How does a small helical protein get a grip on a surface where acidic side chains, basic side chains, exposed backbone and small hydrophobic patches lie side by side? Each polar group it covers gives up water and needs a partner in return, and each nonpolar side chain has to fit the space available. That is the problem posed by our target, a Cupin 2 conserved barrel domain-containing protein.

The target sequence: MTMISKDRDVAFHRKGWGYEKLMANSELYCGKLLVVETGLRCSIHFHKLKDETFYIQDGCIIMRVWEDDSHGWPTGPMVFLEEFPNIEHGSEFLMEKGDRLVIPPNTPHQFIGVDAQSTIIEISTQHFEDDSYRIQKGD

The starting design, a 65-residue minibinder with three helices: SEEEKKKKEKAYKKLKNSSYKKLKKQQKILKEALEFVEKRGKNPKLARRIKAVLEVIKELMEEKQ

Folding the sequences together gives this model.
């Protein structure tokens, strides 16, 4: 079914680091607009189901990624820093306008704003509220 | 350079109305990010970009004191 949604009707979520808009979330895919302010960051987290790609529409961010998952990551709705012994051994990717990065399931990650404001398009499989596993709280 | 000057001016305009408290938080996090980026030594361009924004934040914090 073809349908239009006006910007005022798009799901909007204020975050400590900026804001996000949920542009689409169906059984097939999800799209989010993320706007992050310099020197603010999302949580370090991973998903068990979601496969996502971050695309930088404007600005510049750091994407931190942790890929050493030989035994899985600590599970639960809240995981504190002392329960994540490899947090200091992540990789950092400079992402500028036009860059993209694939984050598969079970891959902890965190973006940090570098430019005064950066705009990110998140393309992913379906989003579920109970599919986010936070390791470290963000801003 | 002219490109660098334009980027700093854009950052200044975006940040000039931020409170001192918010700028201090942003400064702390960018300094932490710079530390881990420099410890690894693999991203000199990223380190320079972080330093550029930190300069703007430092100037703004001094203006607000």
């Amino acid at each position: 079914m073809t349908m239009i949604s006006k910007d005022r009707d798009v799901a909007f979520h204020r975050k400590g680091w900026g804001y996000e808009k949920l542009m689409a979330n169906s059984e097939l895919y999800c799209g989010k607009l993320l706007v992050v302010e310099t020197g603010l960051r999302c949580s370090i987290h991973f998903h068990k189901l979601k496969d996502e790609t971050f695309y930088i529409q404007d600005g510049c961010i750091i994407m931190r990624v942790w890929e050493d998952d030989s035994h899985g990551w600590p599970t639960g709705p809240m995981v504190f820093l002392e329960e994540f012994p490899n947090i200091e051994h992540g990789s950092e990717f400079l992402m500028e306008k036009g860059d993209r990065l694939v984050i598969p399931p079970n891959t902890p990650h965190q973006f940090i704003g570098v430019d005064a404001q950066s705009t990110i398009i998140e393309i992913s499989t379906q989003h579920f509220e109970d599919d986010s596993y936070r390791i470290q709280k963000g801003d | 350079s002219e490109e660098e000057k334009k980027k700093k001016e854009k950052a200044y305009k975006k940040l000039k109305n931020s409170s001192y408290k918010k700028l201090k938080k942003q400064q702390k996090i960018l300094k932490e990010a710079l530390e881990f980026v420099e410890k690894r030594g693999k991203n000199p361009k990223l380190a320079r970009r972080i330093k550029a924004v930190l300069e703007v934040i430092k100037e703004l914090m001094e203006e607000k004191q």

Every structure and outcome here is a computed prediction, unverified by measurement. Each variant is made from, and compared with, the best design so far, called the parent sequence. Substitutions are always in the binder.

## Variant 1

R40E, R49I and L60I: keep or toss?

Result: Toss; predicted binding worsens. In helix 2, R40 forms a salt bridge with target E92 and hydrogen-bonds to the backbone of target E88 and G90. In helix 3, R49 lies against target C60 and V114 and pairs with E96 and D115. Neither replacement holds a steady contact, and position 60 has none before or after. Removing positive charge near these acids plausibly hurts, but we cannot single out one substitution.

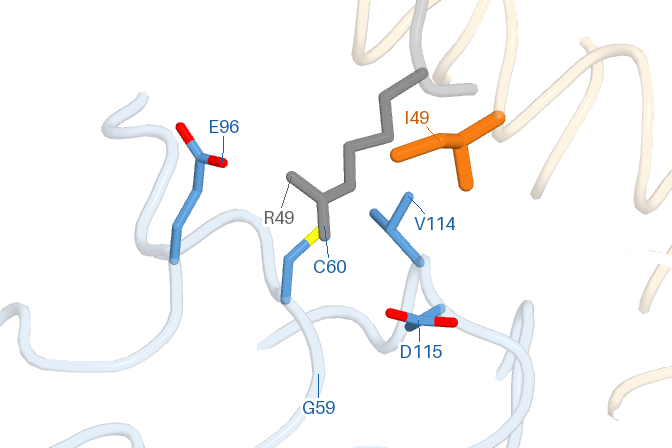
R49I near target C60, E96, V114 and D115, with the old side chain gray, the new one orange and target residues blue. Dashes in these pictures mark polar contacts in a single prediction; the text goes by what most predictions agree on, which may be fewer bonds.

## Variant 2

Claim: L15K, A33V and N43L make a better predicted binder. Agree or disagree?

Result: Disagree; it is predicted to bind far worse. L15, in helix 1, rests on target T38. The variant sits in a different pose, with K15 against target H89 and paired with D68. Binder positions 33 and 43 lose their light contacts with target I62 and L94. Together, the substitutions seem to undermine the original docking arrangement.

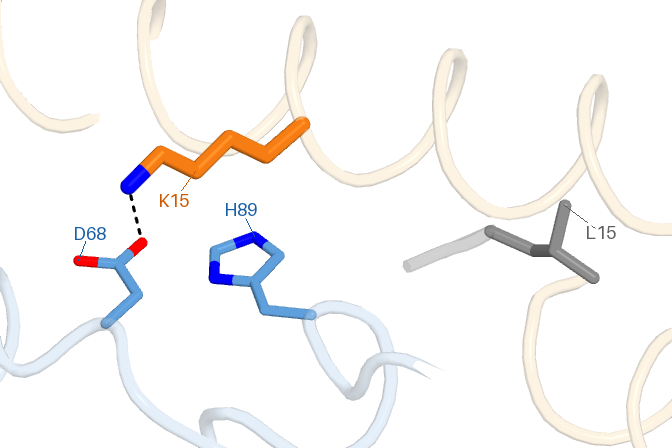
L15K near target D68 and H89, with the old binder laid onto the new pose.

## Variant 3

Would you expect F36R to make the binder hold the target more tightly or more loosely?

Result: More tightly, by prediction. F36, in helix 2, lies against target R64 and E92. Arginine forms a salt bridge with E92, although it also brings its charge close to the positive R64. The attraction apparently outweighs the repulsion. F36R is carried forward into the parent sequence.

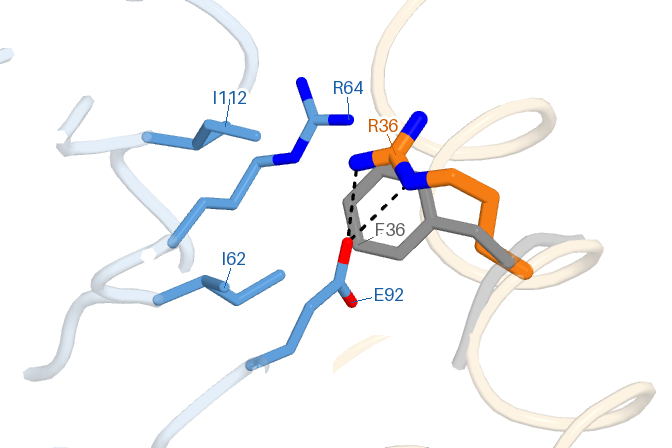
F36R among target I62, R64, E92 and I112.

## Variant 4

R49W: keep or toss, as far as binding goes?

Result: Toss; modelled binding weakens. Arginine offers a hydrocarbon stem to target C60 and V114 and a charged tip to E96 and D115. Tryptophan only grazes the former pair and cannot form salt bridges. Elsewhere, binder K7 picks up target D115, but binder E3 approaches the like-charged target E96, and binder Q26 stops packing against target T38. This spot seems to suit a flexible cation better than a broad ring.

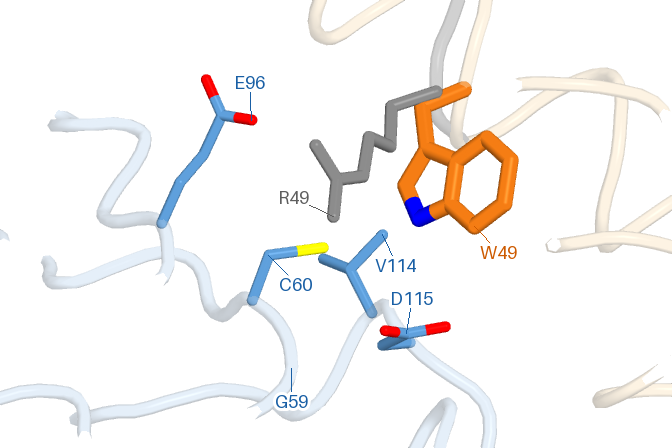
R49W beside target C60, E96, V114 and D115.

## Variant 5

Claim: K7R improves on the parent sequence. Agree or disagree?

Result: Disagree; computed binding is about equal. K7, in helix 1, has no steady target contact, and arginine merely brushes target D115. Keeping the same charge at the fringe of the interface seems to change little. The parent sequence stays as it is.

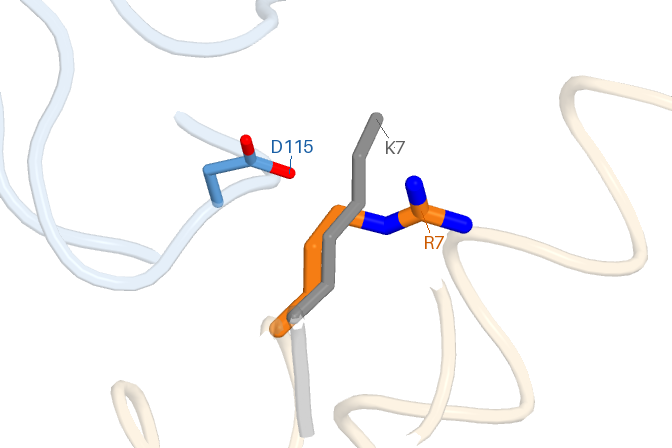
K7R with target D115.

## Variant 6

Can you tell me whether K10W, L15F and L46F tighten or loosen predicted binding?

Result: They loosen it greatly. In the parent sequence, K10 pairs with target D58, L15 rests on target T38, and L46, in helix 3, fits against target I62 and L94. The variant cannot be placed reliably on the target, so we have no new contacts to read. A lost charge pair and crowding by aromatic rings are both possible causes.

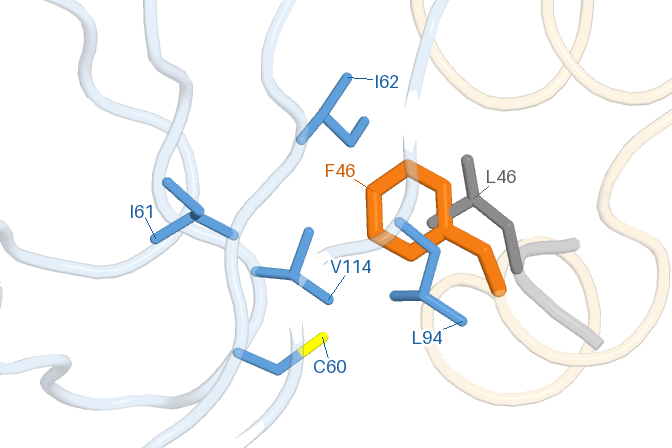
L46F near target C60, I62, L94 and V114, with the variant laid onto the earlier design's pose.

## Variant 7

Q26Y, R36F and R49E: do we keep them or toss them?

Result: Toss; predicted binding falls sharply. Q26, in helix 2, hydrogen-bonds to the backbone of target T38 and lies along the loop from T38 to L40. R36F removes a partner for target E92, while R49E puts an acid where arginine paired with target E96 and D115. Repulsion there is a reasonable suspicion, but no dependable pose emerges to show it.

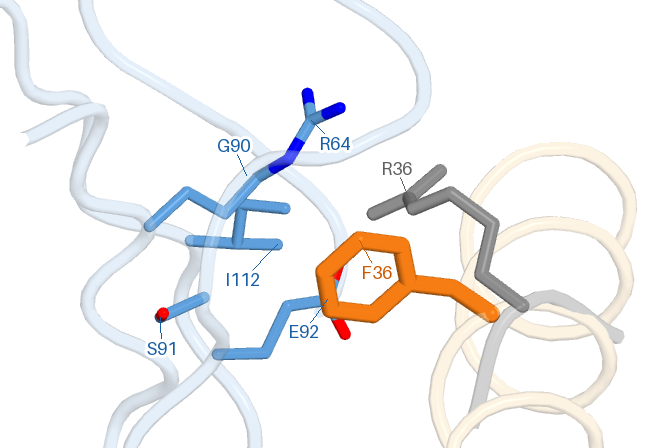
R36F near target R64, E92 and I112, with the variant superimposed on the earlier design's pose.

## Variant 8

Claim: Q26H, L46Y and I50F strengthen modelled binding. Do you agree?

Result: Disagree; it is modelled as much weaker. H26 keeps the hydrogen bond to target T38 but leaves G39. Y46 keeps target L94 but gives up I62, which binder F50 now touches along with V114. Binder K45 and R49 also stop packing against target L94 and V114, respectively. The larger rings may keep helix 3 from seating well, though their effect cannot be separated from that of Q26H.

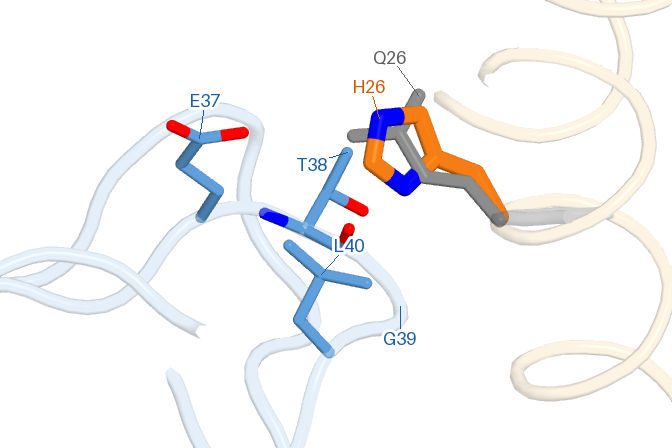
Q26H alongside target E37, T38, G39 and L40.

## Variant 9

With K7R, V37T and I50L, would you expect a tighter or a looser hold on the target?

Result: Tighter, in the prediction. In helix 3, I50 touches target V114, whereas leucine, which branches farther from the backbone, also reaches I62. T37 loses a faint contact with target E92, and R7 only skims target D115. Some packing by binder K14, R49 and V53 is lost too.

Since K7R alone changes little, a better hydrophobic fit at position 50 is an attractive explanation, but I50L is not tested alone. All three substitutions join F36R in the parent sequence.

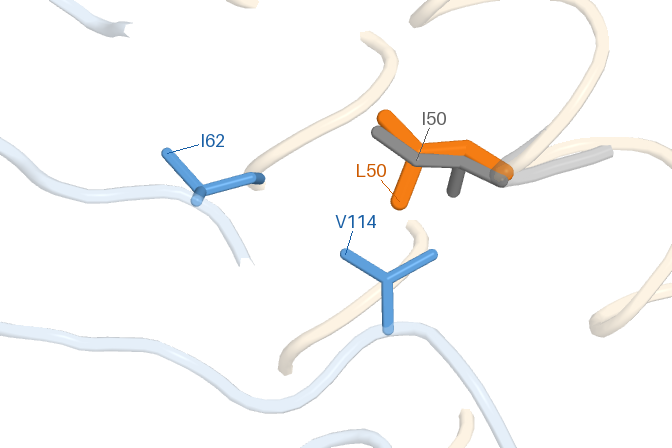
I50L next to target I62 and V114.

## Variant 10

K25S, R36F and N43E: keep or toss?

Result: Toss; computed binding is far worse. In helix 2, K25 lies against target L40 and pairs with D139, and the short serine does neither. F36 still touches target E92 but cannot form the salt bridge. E43, in a loop, stays at the margin near target L94. Binder Q26 and R40 also lose contacts, while K14, L46 and V53 gain some. Each substitution makes the binder more negative, which probably suits this acid-rich surface poorly.

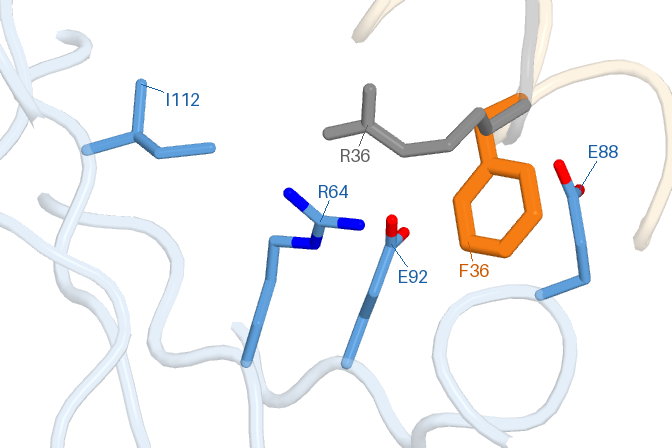
R36F among target R64, E88, E92 and I112.

## Variant 11

Claim: the L15R, R36H and L50G variant outdoes the parent sequence. Agree or disagree?

Result: Disagree; it is expected to bind far worse. L15R puts a charge where leucine meets target T38. Histidine is shorter than arginine and mostly neutral, making it a poorer partner for target E92. Glycine leaves no side chain for target I62 and V114 and tends to destabilize helices. Any of these could matter, and the variant's placement is too uncertain to tell us which.

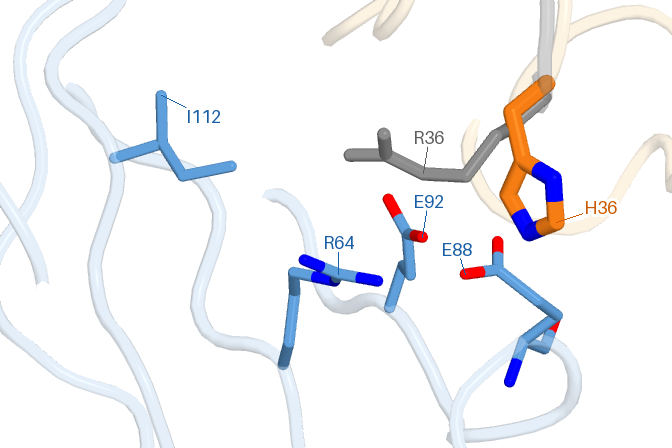
R36H near target R64, E88 and E92, with the variant laid onto the earlier design's pose.

## Variant 12

Would you kindly tell me whether Q26Y alone gives tighter or looser predicted binding?

Result: Much looser, unfortunately. Tyrosine still lies against target G39 and L40, but loses both the packing on T38 and the hydrogen bond to its backbone. The salt bridge from binder K22 to target E37 goes as well. This time the cost belongs to one substitution, and we can infer that glutamine's slim amide fits this loop in a way that a bulky phenol cannot.

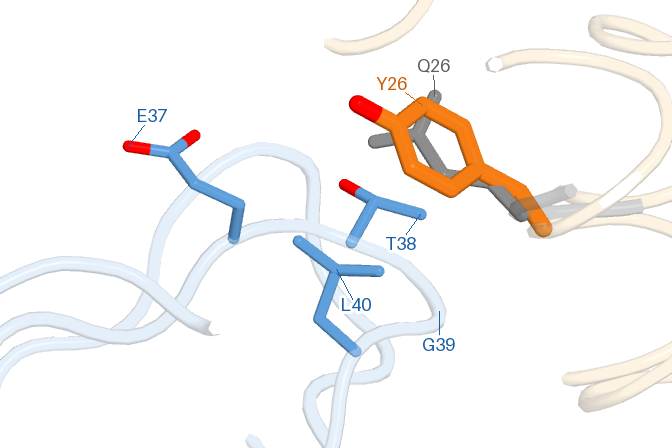
Q26Y alongside target E37, T38, G39 and L40.

## Variant 13

K14H, R36K and K45R: keep them or toss them?

Result: Toss; predicted binding drops steeply. K36 has no steady target contact, so its position's salt bridge to target E92 is gone. R45 still pairs with target E96 but leaves L94, while H14, in helix 1, adds target Q117 to its contact with A116. Binder R40 loses its hydrogen bonds to the target backbone, and K25 slips off target L40. Conserving charge evidently need not conserve contacts, though the blame cannot be divided among the three.

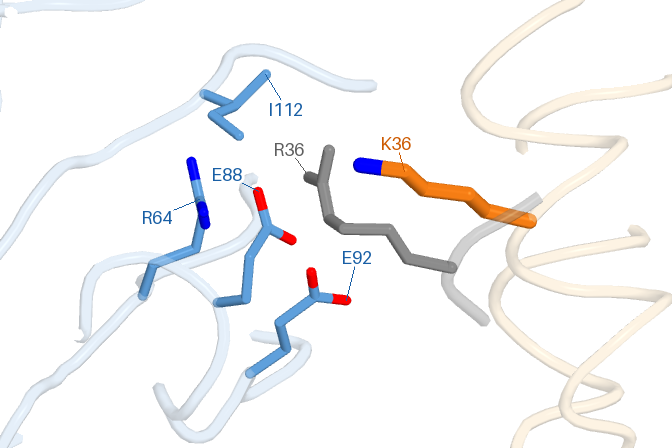
R36K among target R64, E88, E92 and I112.

## Variant 14

Claim: E59K makes a better predicted binder. Agree or disagree?

Result: Disagree; the two are modelled as about equal. Neither side chain at this helix 3 position holds a contact with the target. Binder K14 gains a hydrogen bond to target Q117 without evident benefit. Extra positive charge seems of little use without a partner, and E59K is not carried forward.

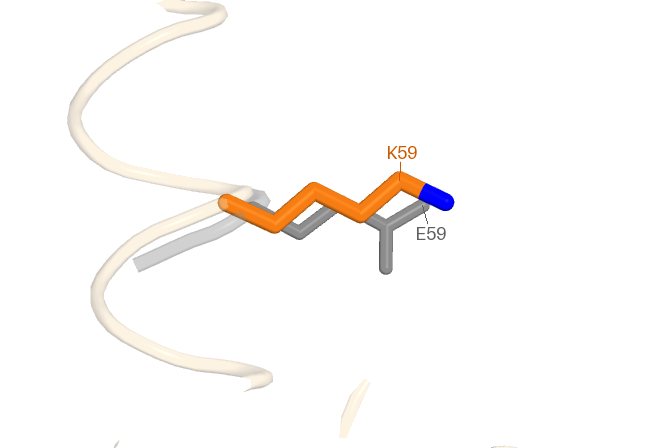
E59K, with no target residue close enough to be drawn.

## Variant 15

Should we expect E32R to bind more tightly or more loosely than the parent sequence?

Result: Neither; it is predicted to bind about as well. In the parent sequence, E32 of helix 2 only brushes target R41. Arginine instead forms a salt bridge with target E88. The new pair may do little more than repay the cost of shedding water and fixing a flexible side chain. The parent sequence retains E32.

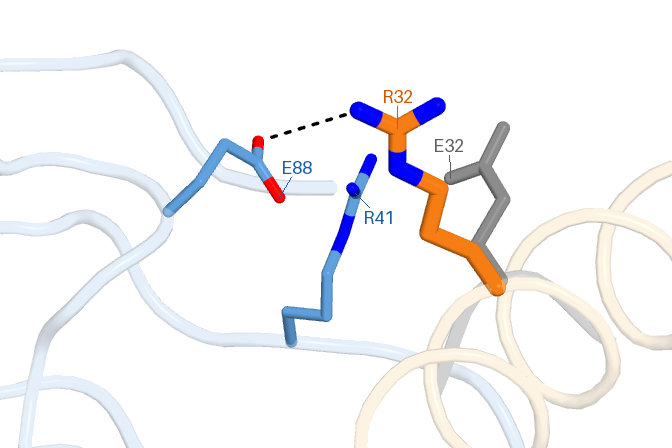
E32R with target R41 and E88.

## Variant 16

L30F: keep or toss?

Result: Toss; modelled binding is far worse. L30, in helix 2, rests on target G39. Phenylalanine also reaches target T38, G113 and V114, and binder R7 and R36 gain contacts. But binder K10 loses target D58, Q26 loses target L40, and L50 loses target I62. The ring probably acts as a wedge, touching more of the target while displacing its neighbours.

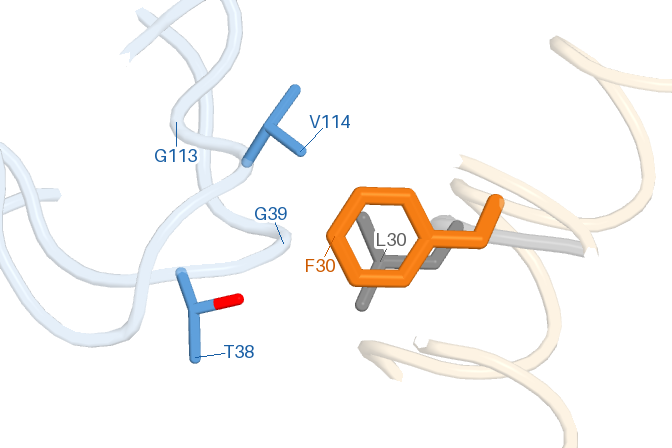
L30F beside target T38, G39, G113 and V114.

## Variant 17

Claim: R40N improves predicted binding. Agree or disagree?

Result: Disagree; it comes out about the same. R40 hydrogen-bonds to the backbone of target E88 and G90 and pairs with E92, while asparagine makes no lasting contact. The contacts do not explain why this loss costs so little. R40 stays in the parent sequence.

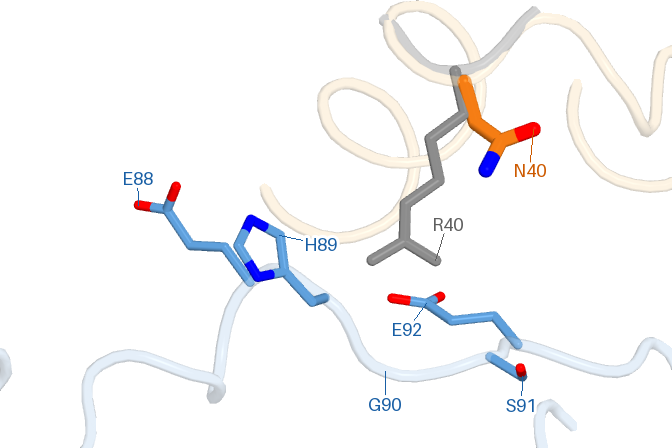
R40N near target E88, H89, G90, S91 and E92.

## What does this target want?

The best design overall is variant 9, which carries K7R, F36R, V37T and I50L. It is predicted to bind far better than the starting design, and its interface is modelled with confidence.

Its sequence: SEEEKKRKEKAYKKLKNSSYKKLKKQQKILKEALERTEKRGKNPKLARRLKAVLEVIKELMEEKQ

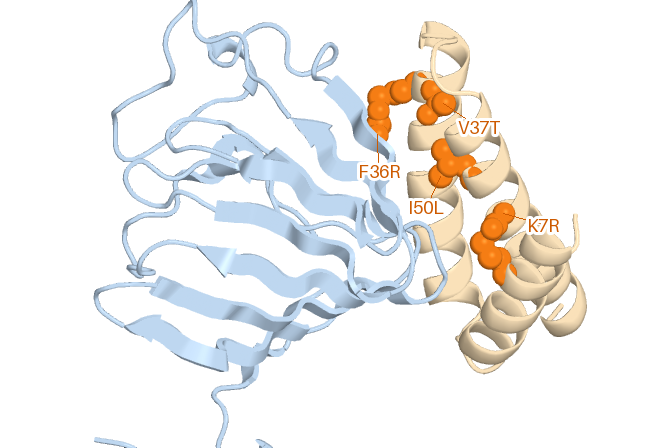
The final complex, with the target pale blue, the binder pale orange and the side chains that differ from the start as orange spheres.

Along the target loop from T38 to L40, the predictions favor a close fit without extra bulk: glutamine at binder position 26 to hydrogen-bond to the backbone, and leucine at 30. Binder L15 and I29 complete that surface. Over target I62, L94 and V114, the favored design has leucines at 46 and 50, although the evidence there comes only from combined substitutions.

Around these patches, the predictions favor positive side chains that reach particular acids, most clearly arginine at binder position 36 for target E92 and at 49 for target E96. Binder lysines 10, 22, 25 and 45 pair with target D58, E37, D139 and E96, respectively, but none is tested alone. Binder positions 7, 32, 40 and 59 tolerate the single substitutions tried.

What should you avoid? The predictions argue against aromatic rings at binder positions 26, 30 and 49, against giving up R36 and, less directly, against replacing L15 or L46 or adding negative charge near the target's acids. They reward a side chain that fits and leaves its neighbours in place over one that simply touches more of the target.